# Design review: a nanobody against a Frankiaceae FkbM family methyltransferase

Target methyltransferase: MALTSSLAERIPDKVFASAIAYAHRRFEPILSQVRMFVDPHQTAVDVGAWYGPWTYWLSRVARSVVTVEANPELADFVARTAPSNVTVVPKAASDTAGTARLWLPPGGRGTEGRASLLRPTGRDAAGASAAEGRTVDVETIRLDSLDLRDVGLIKVDVEGHELAVLRGAEGLVRRFRPVLVVEVEDARSPAADTLDLLASWGYEGTFHLDGVWHRLEGFDLVGHQRGMEAVAQHGYLRAVAEGTGDSYVNTIVFRPRAARI

Starting nanobody: QVQLQESGGGLVQAGGSLRLSCAASERIFSYYYMGWFRQAPGREREFLAQIDRRGYLEYYAESVKDRTTISRDNAKNTVYLEMNNLNADDTGIYFCAAARLPGPRTTESYDYWGQGTQVTVSS

The two are predicted to dock like this:
Amino acid sequence: MALTSSLAERIPDKVFASAIAYAHRRFEPILSQVRMFVDPHQTAVDVGAWYGPWTYWLSRVARSVVTVEANPELADFVARTAPSNVTVVPKAASDTAGTARLWLPPGGRGTEGRASLLRPTGRDAAGASAAEGRTVDVETIRLDSLDLRDVGLIKVDVEGHELAVLRGAEGLVRRFRPVLVVEVEDARSPAADTLDLLASWGYEGTFHLDGVWHRLEGFDLVGHQRGMEAVAQHGYLRAVAEGTGDSYVNTIVFRPRAARI
Amino acid sequence: QVQLQESGGGLVQAGGSLRLSCAASERIFSYYYMGWFRQAPGREREFLAQIDRRGYLEYYAESVKDRTTISRDNAKNTVYLEMNNLNADDTGIYFCAAARLPGPRTTESYDYWGQGTQVTVSS
């Protein structure tokens, strides 16, 4: 663990970006199928990019990518490593424009996300880690304020803040009817709140589980997630190594419901 | 359904600090956005701060952002407010509030309220 973390910190940024992009496809197998959801003539939006695995794959298939990442160090990392068709917005997507403080978990400067790949990600572990984090001032924006055009896909994965991001994107969603790829994690934010909002916009969901696409309708997502709690508590690299990425559902692909013609 | 109880109010000297706590009685506390408001005598209830469900973003009223900190401990079902450099204008009843959904940070956006705790700043 310590030796692996030290080696990760010494890898050149572009090499690390590629490595994490390929490893992340194992963790989220949906990334290997991104061409099914992306129109090559349209813009894709990656909200909550982290080290940019979604940005990496979207940039190879979309006309352009707009990456919205609130953590200044991660936003800078993506800006340094991404292709020329990627624009990075170093701001927090939310339901209102303004200023806020972004909480950052404990870790090393500039590499704290890399080190976290080895640590357990359990919830309710006494809450001690919250006291050890720090905050940074960030600008918040609504995605609607970015004057984006021809948006075909929006990915949202922001640590339980997804509902606010979606509310700030209502104009884009109604105008462009993009595919929405949303992390729905009931332990972080009630799944029903996100599902109800998207249903009210006329969207329906699908997900990938054990190599097969399923309709979200009729699936007990919350029951599944509670039954798989041990998997959700694994660190990133452990989950990739054990091959548990496709056995846990928290990424849902939402599309406009087809008209019943 | 959610019961909220503030504590830590009382008399504080000007230039001092306050540290308020708000305990929730419900186990699903982590599903709520938590906010702090205050009401000075003869005035409307004023937003001070809000913290997201997992503490991702913290929002502050512009008038107090430089001297105010909101935090939460979901394992203890508690939200905190710390405010420094108090003056007489900070005298009032301080309320903890909880919201199920994101929205404008006004009194109408919050579903549950504590009874309030009095803070009096002496000059």

The site spans a target strand around R101–W103, loops around S94, H161 and D186–P190, and helical residues including A164 and D193. The binder's CDR2 pairs with the strand, CDR1 meets target D186, and CDR3 reaches target D95, A164 and D193. Numbering is sequential along each chain and follows no antibody scheme.

All structures are computer models, and all binding effects are predicted from them rather than measured. Each variant edits the template, the best binder so far.

1. With R53G, L101S and G103R, the binder is predicted to outperform the starting template. Binder G53 gives up arginine's hydrogen bond to target S189, its packing there and at P190, and its salt bridge to D193. Binder S101 loses the packing against target D193, and R103 only grazes target D95, where glycine made a backbone hydrogen bond. Binder R100 gains packing against target P190, but the contacts, mostly losses, do not explain the improvement. All three edits enter the template.

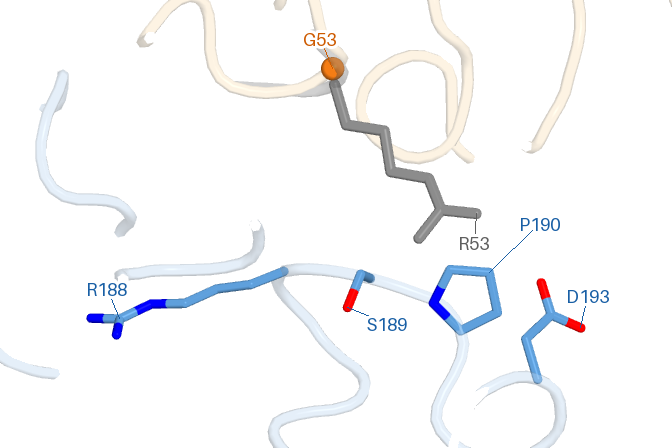
R53G beside target S189, P190 and D193, with the old side chain gray, the new one orange and target residues blue. Throughout, dashed lines are the polar contacts of just the one model drawn; only those that persist from model to model count as bonds in the text.

2. Carrying E58Y and R105T, the modelled complex appears far less stable than the template's. In the template, E58 pairs its backbone with target R101 and packs against it, while binder R105 hydrogen-bonds to target T96. The variant has no reliable pose, so the fate of those contacts is unknown. Neither edit is kept.

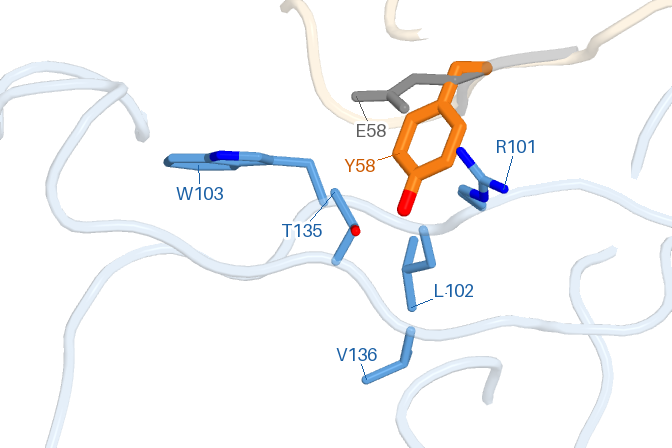
E58Y, laid onto the template's pose, near target R101, L102 and W103.

3. D52Y, R54S and R105E, placed in the template, shift predicted binding sharply for the worse. They replace the side chains that hydrogen-bond to target H161, form a salt bridge with target D124 and hydrogen-bond to target T96, respectively. Losing several polar links could be costly, but the binder cannot be placed with confidence, and the template stands.

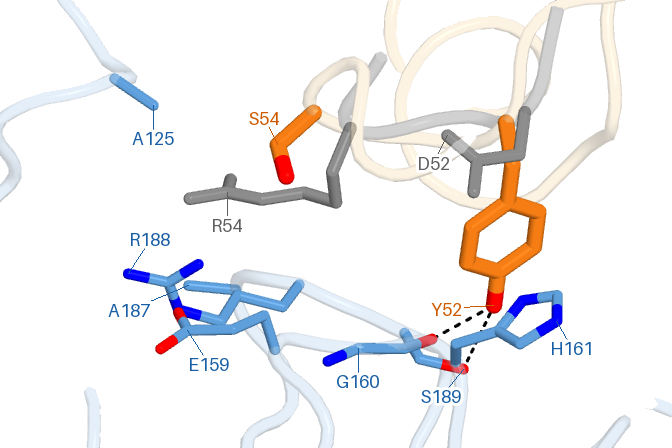
R54S and D52Y near target E159, H161 and R188.

4. With E58S and R103G, the binder is expected to outperform the template. Binder S58 keeps the backbone pairing with target R101 without glutamate's packing, suggesting that a long side chain is unnecessary there. Binder G103 recovers its backbone hydrogen bond to target D95. Elsewhere, binder R54 gains a hydrogen bond to the backbone of target E159, and binder L57 loses its packing with target A100. Either edit could be responsible, and both carry forward.

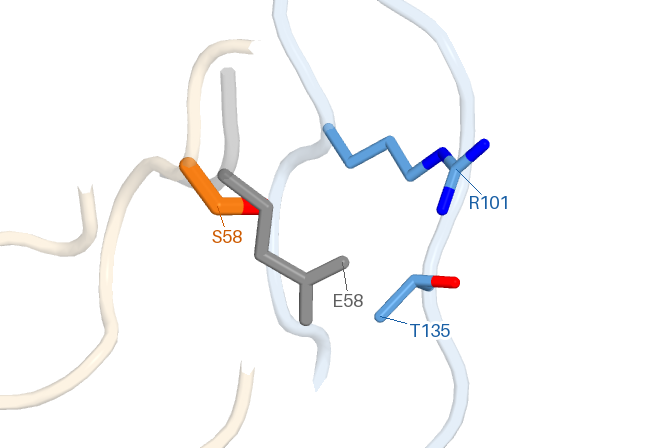
E58S beside target R101 and T135.

5. Carrying Y31F and S58E, the complex is computed to be much less stable. Binder F31 still lies against the target's D186–P190 loop but, lacking the hydroxyl, loses the hydrogen bonds to D186. Binder E58 keeps its backbone pairing and adds a salt bridge to target R123, while binder T68 loses its hydrogen bond to target R101. The missing hydroxyl is a plausible cause, though several other contacts change too. Both edits are dropped.

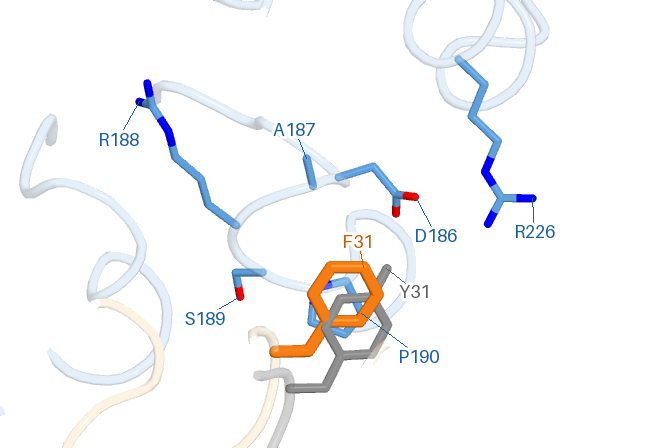
Y31F beside target D186, S189 and P190.

6. Introducing Y56W and R100Y shifts predicted binding very unfavorably. Template Y56 rests against target L102 and H161 and pairs its backbone with target W103; tryptophan may be too bulky for that space. Tyrosine at binder position 100 cannot reproduce arginine's salt bridge to target D193. With no dependable pose, both explanations remain inferences, and the template is unchanged.

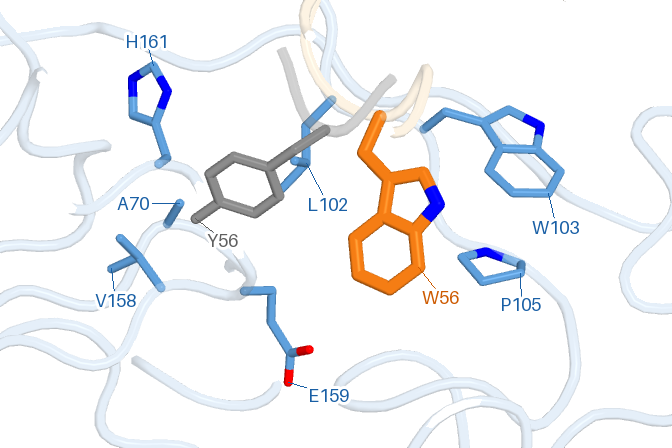
Y56W among target L102, W103, V158 and H161.

7. With L57D and S101T, the binder is predicted to underperform the template by a wide margin. Template L57 nestles against target A92, L102 and H161, whereas binder S101 only brushes target R167 and D193. Putting a charge into leucine's largely nonpolar niche seems the likelier problem, although the model settles on no pose. Neither edit is retained.

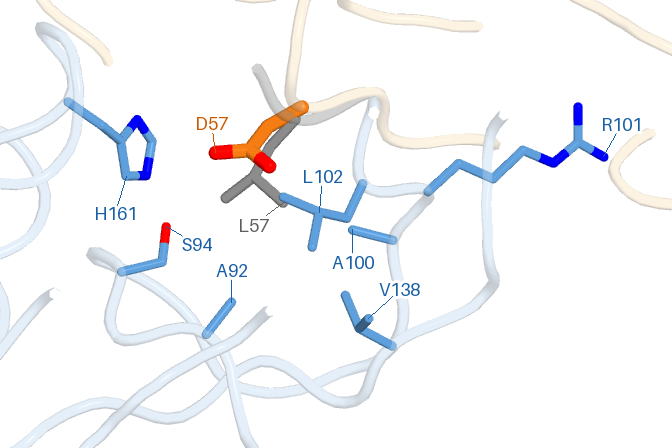
L57D, laid onto the template's pose, among target A92, L102 and H161.

8. Carrying Y33V, S58V and P102I, the modelled complex appears far less stable. In the template, Y33 lightly touches target H161 and A164, S58 pairs with the target strand, and P102 sits against target L163 and A164. The new β-branched side chains could alter the binder's local shape, but no trustworthy pose emerges to show a cause. The template stays.

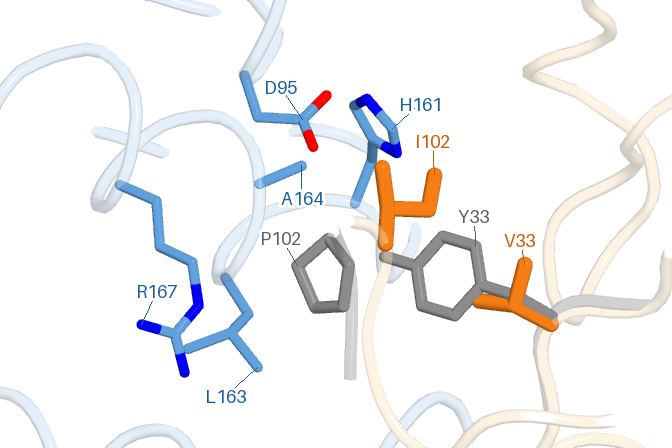
P102I and Y33V, laid onto the template's pose, near target H161, L163 and A164.

9. Y31F, Y56L and P102N, placed in the template, greatly weaken predicted binding. Together they remove the hydroxyl that bonds to target D186, the aromatic ring against target L102 and H161, and the proline against target L163 and A164. The binder's placement is uncertain and the effects cannot be separated. All three are discarded.

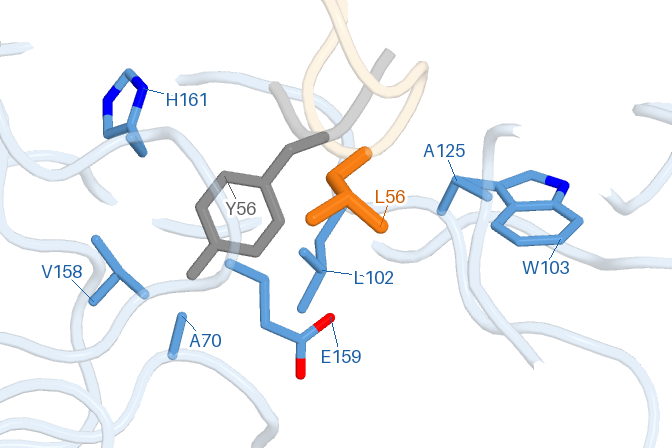
Y56L among target L102, W103 and H161.

10. With Y56N and L57G, the binder is expected to fall far short of the template. Both original side chains pack against target L102 and H161, and a small amide and a glycine offer much less nonpolar surface. No reliable pose results, but the outcome fits a need to cover this patch. The template keeps Y56 and L57.

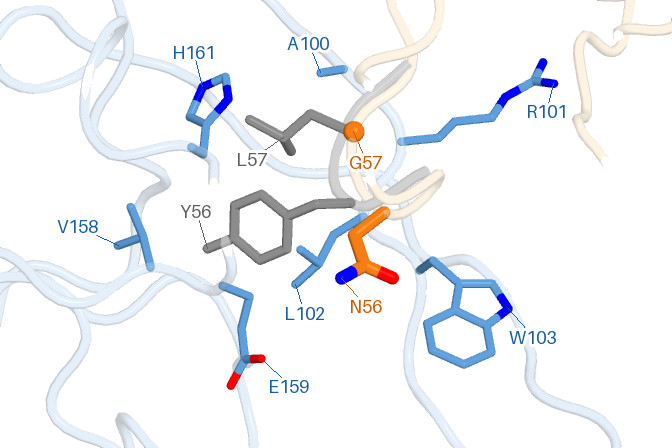
Y56N and L57G, laid onto the template's pose, near target L102, W103 and H161.

11. Carrying Y31F and P102S, the complex is predicted to be less stable than the template's. Binder F31 again packs against the target loop without hydrogen-bonding to D186, and binder S102 trades proline's packing for glancing contacts. Binder Y33 gains a hydrogen bond and packing with target H161, while binder R54 loses its bond to target E159. The repeated loss at target D186 points to the hydroxyl without isolating it. Neither edit carries forward.

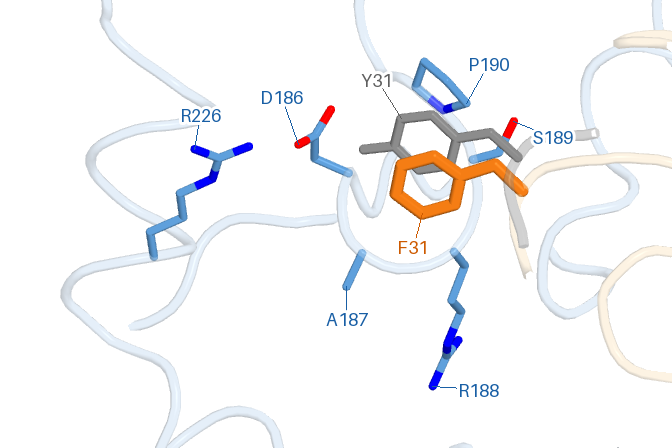
Y31F beside target D186, A187, R188 and P190.

12. Placing Y31L and R105Y in the template makes computed binding much less favorable. Leucine has neither the ring nor the hydroxyl that binder Y31 presents to target D186, and R105Y replaces the hydrogen-bond partner of target T96. Either loss could matter, and there is no credible pose to distinguish them. The template holds.

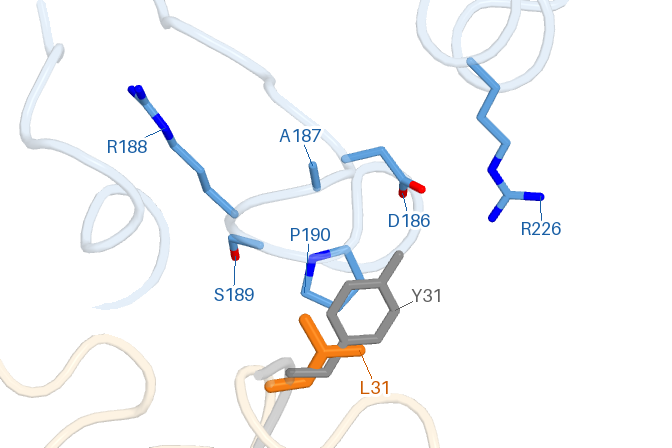
Y31L beside target D186, S189 and P190.

13. With R54S and G103R, the binder is predicted to outperform the template. Binder S54 keeps the hydrogen bond to the backbone of target E159 and the packing with target R188, without holding a positive charge beside that arginine. Binder R103 now forms a salt bridge with target D95, though near the like charges of target R142 and R167. Binder S30 gains a hydrogen bond to the backbone of target A187, while binder P102 loses its packing and binder Y31 its bond to the backbone of target D186. Better charge matching may explain the gain, and R54S may have been outweighed by its companions in variant 3. Both edits enter the template.

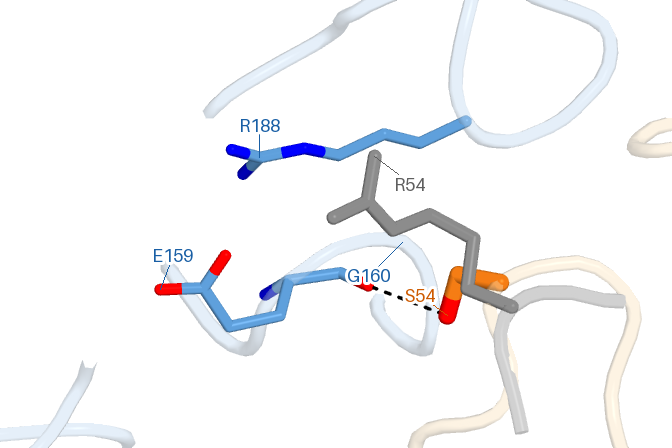
R54S beside target E159, G160 and R188.

14. Carrying D52Y, P102R and P104S, the modelled complex appears much less stable. Binder Y52 packs against target H161 and A164 but lacks aspartate's hydrogen bond to H161. The pose shifts, and binder Y31 and Y60 lose their hydrogen bonds to target D186 and R101, respectively. Binder positions 102 and 104 make no lasting contact before or after. Tyrosine's bulk may displace the binder, or losing the prolines may loosen CDR3. None of the edits is kept.

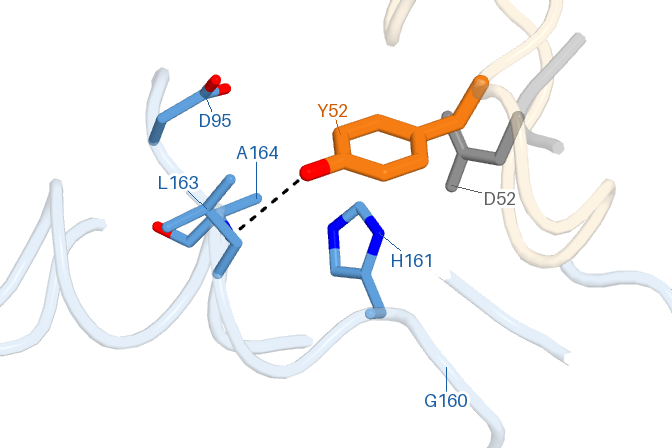
D52Y near target H161, L163 and A164.

15. S30N, Y59T and P102R, placed in the template, shift predicted binding strongly for the worse. Binder N30 preserves the bond to the backbone of target A187. Binder T59 still touches target A100 but loses the hydrogen bond to target S94, and binder R102 brings positive charge near target R167 as binder R103 ceases to. The lost bond or the replaced proline could account for the decline. The template is retained.

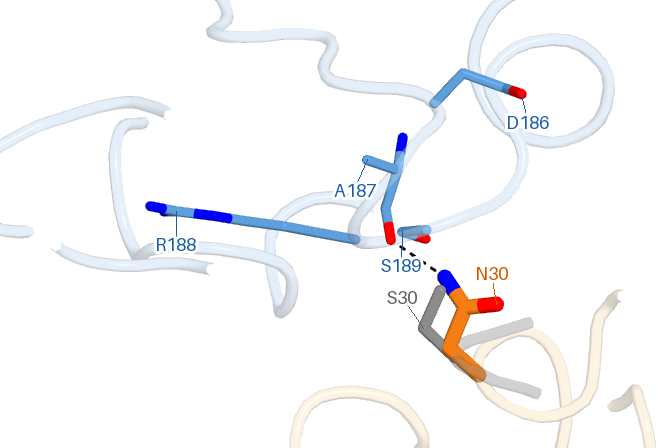
S30N beside target D186, A187 and R188.

The best design is variant 13, which differs from the start by R53G, R54S, E58S, L101S and G103R. It is predicted to bind far better than the starting nanobody, with moderate confidence in the modelled interface.

Final nanobody: QVQLQESGGGLVQAGGSLRLSCAASERIFSYYYMGWFRQAPGREREFLAQIDGSGYLSYYAESVKDRTTISRDNAKNTVYLEMNNLNADDTGIYFCAAARSPRPRTTESYDYWGQGTQVTVSS

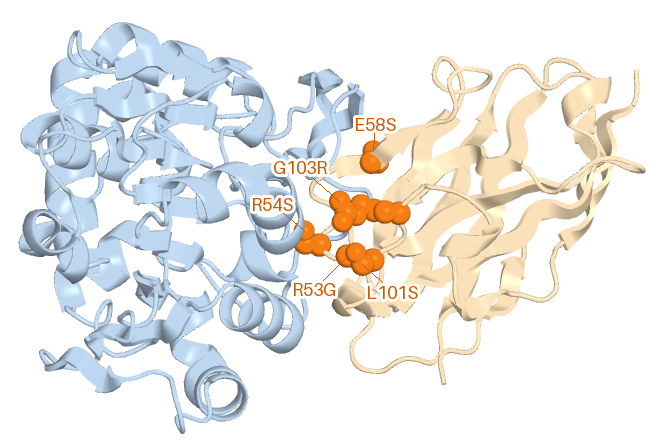
The final complex, with the target pale blue, the binder pale orange and the side chains that differ from the start as orange spheres.

Because every variant combines edits, preferences at single positions are inferences. The predictions favor a CDR2 that pairs its backbone with target R101 and W103, with binder Y56 and L57 supplying an aromatic and an aliphatic side chain over target L102 and H161. Around that core, they favor hydrogen bonds from binder Y31 to target D186, binder D52 to target H161 and binder Y59 to target S94, plus a salt bridge from binder R100 to target D193. Small polar serines suit binder positions 54 and 58, while both glycine and arginine at 103 appear in improved designs and can engage target D95. The predictions disfavor variants that remove the hydroxyl at binder position 31, enlarge 52, resize 56, charge or truncate 57, or replace P102 or R105.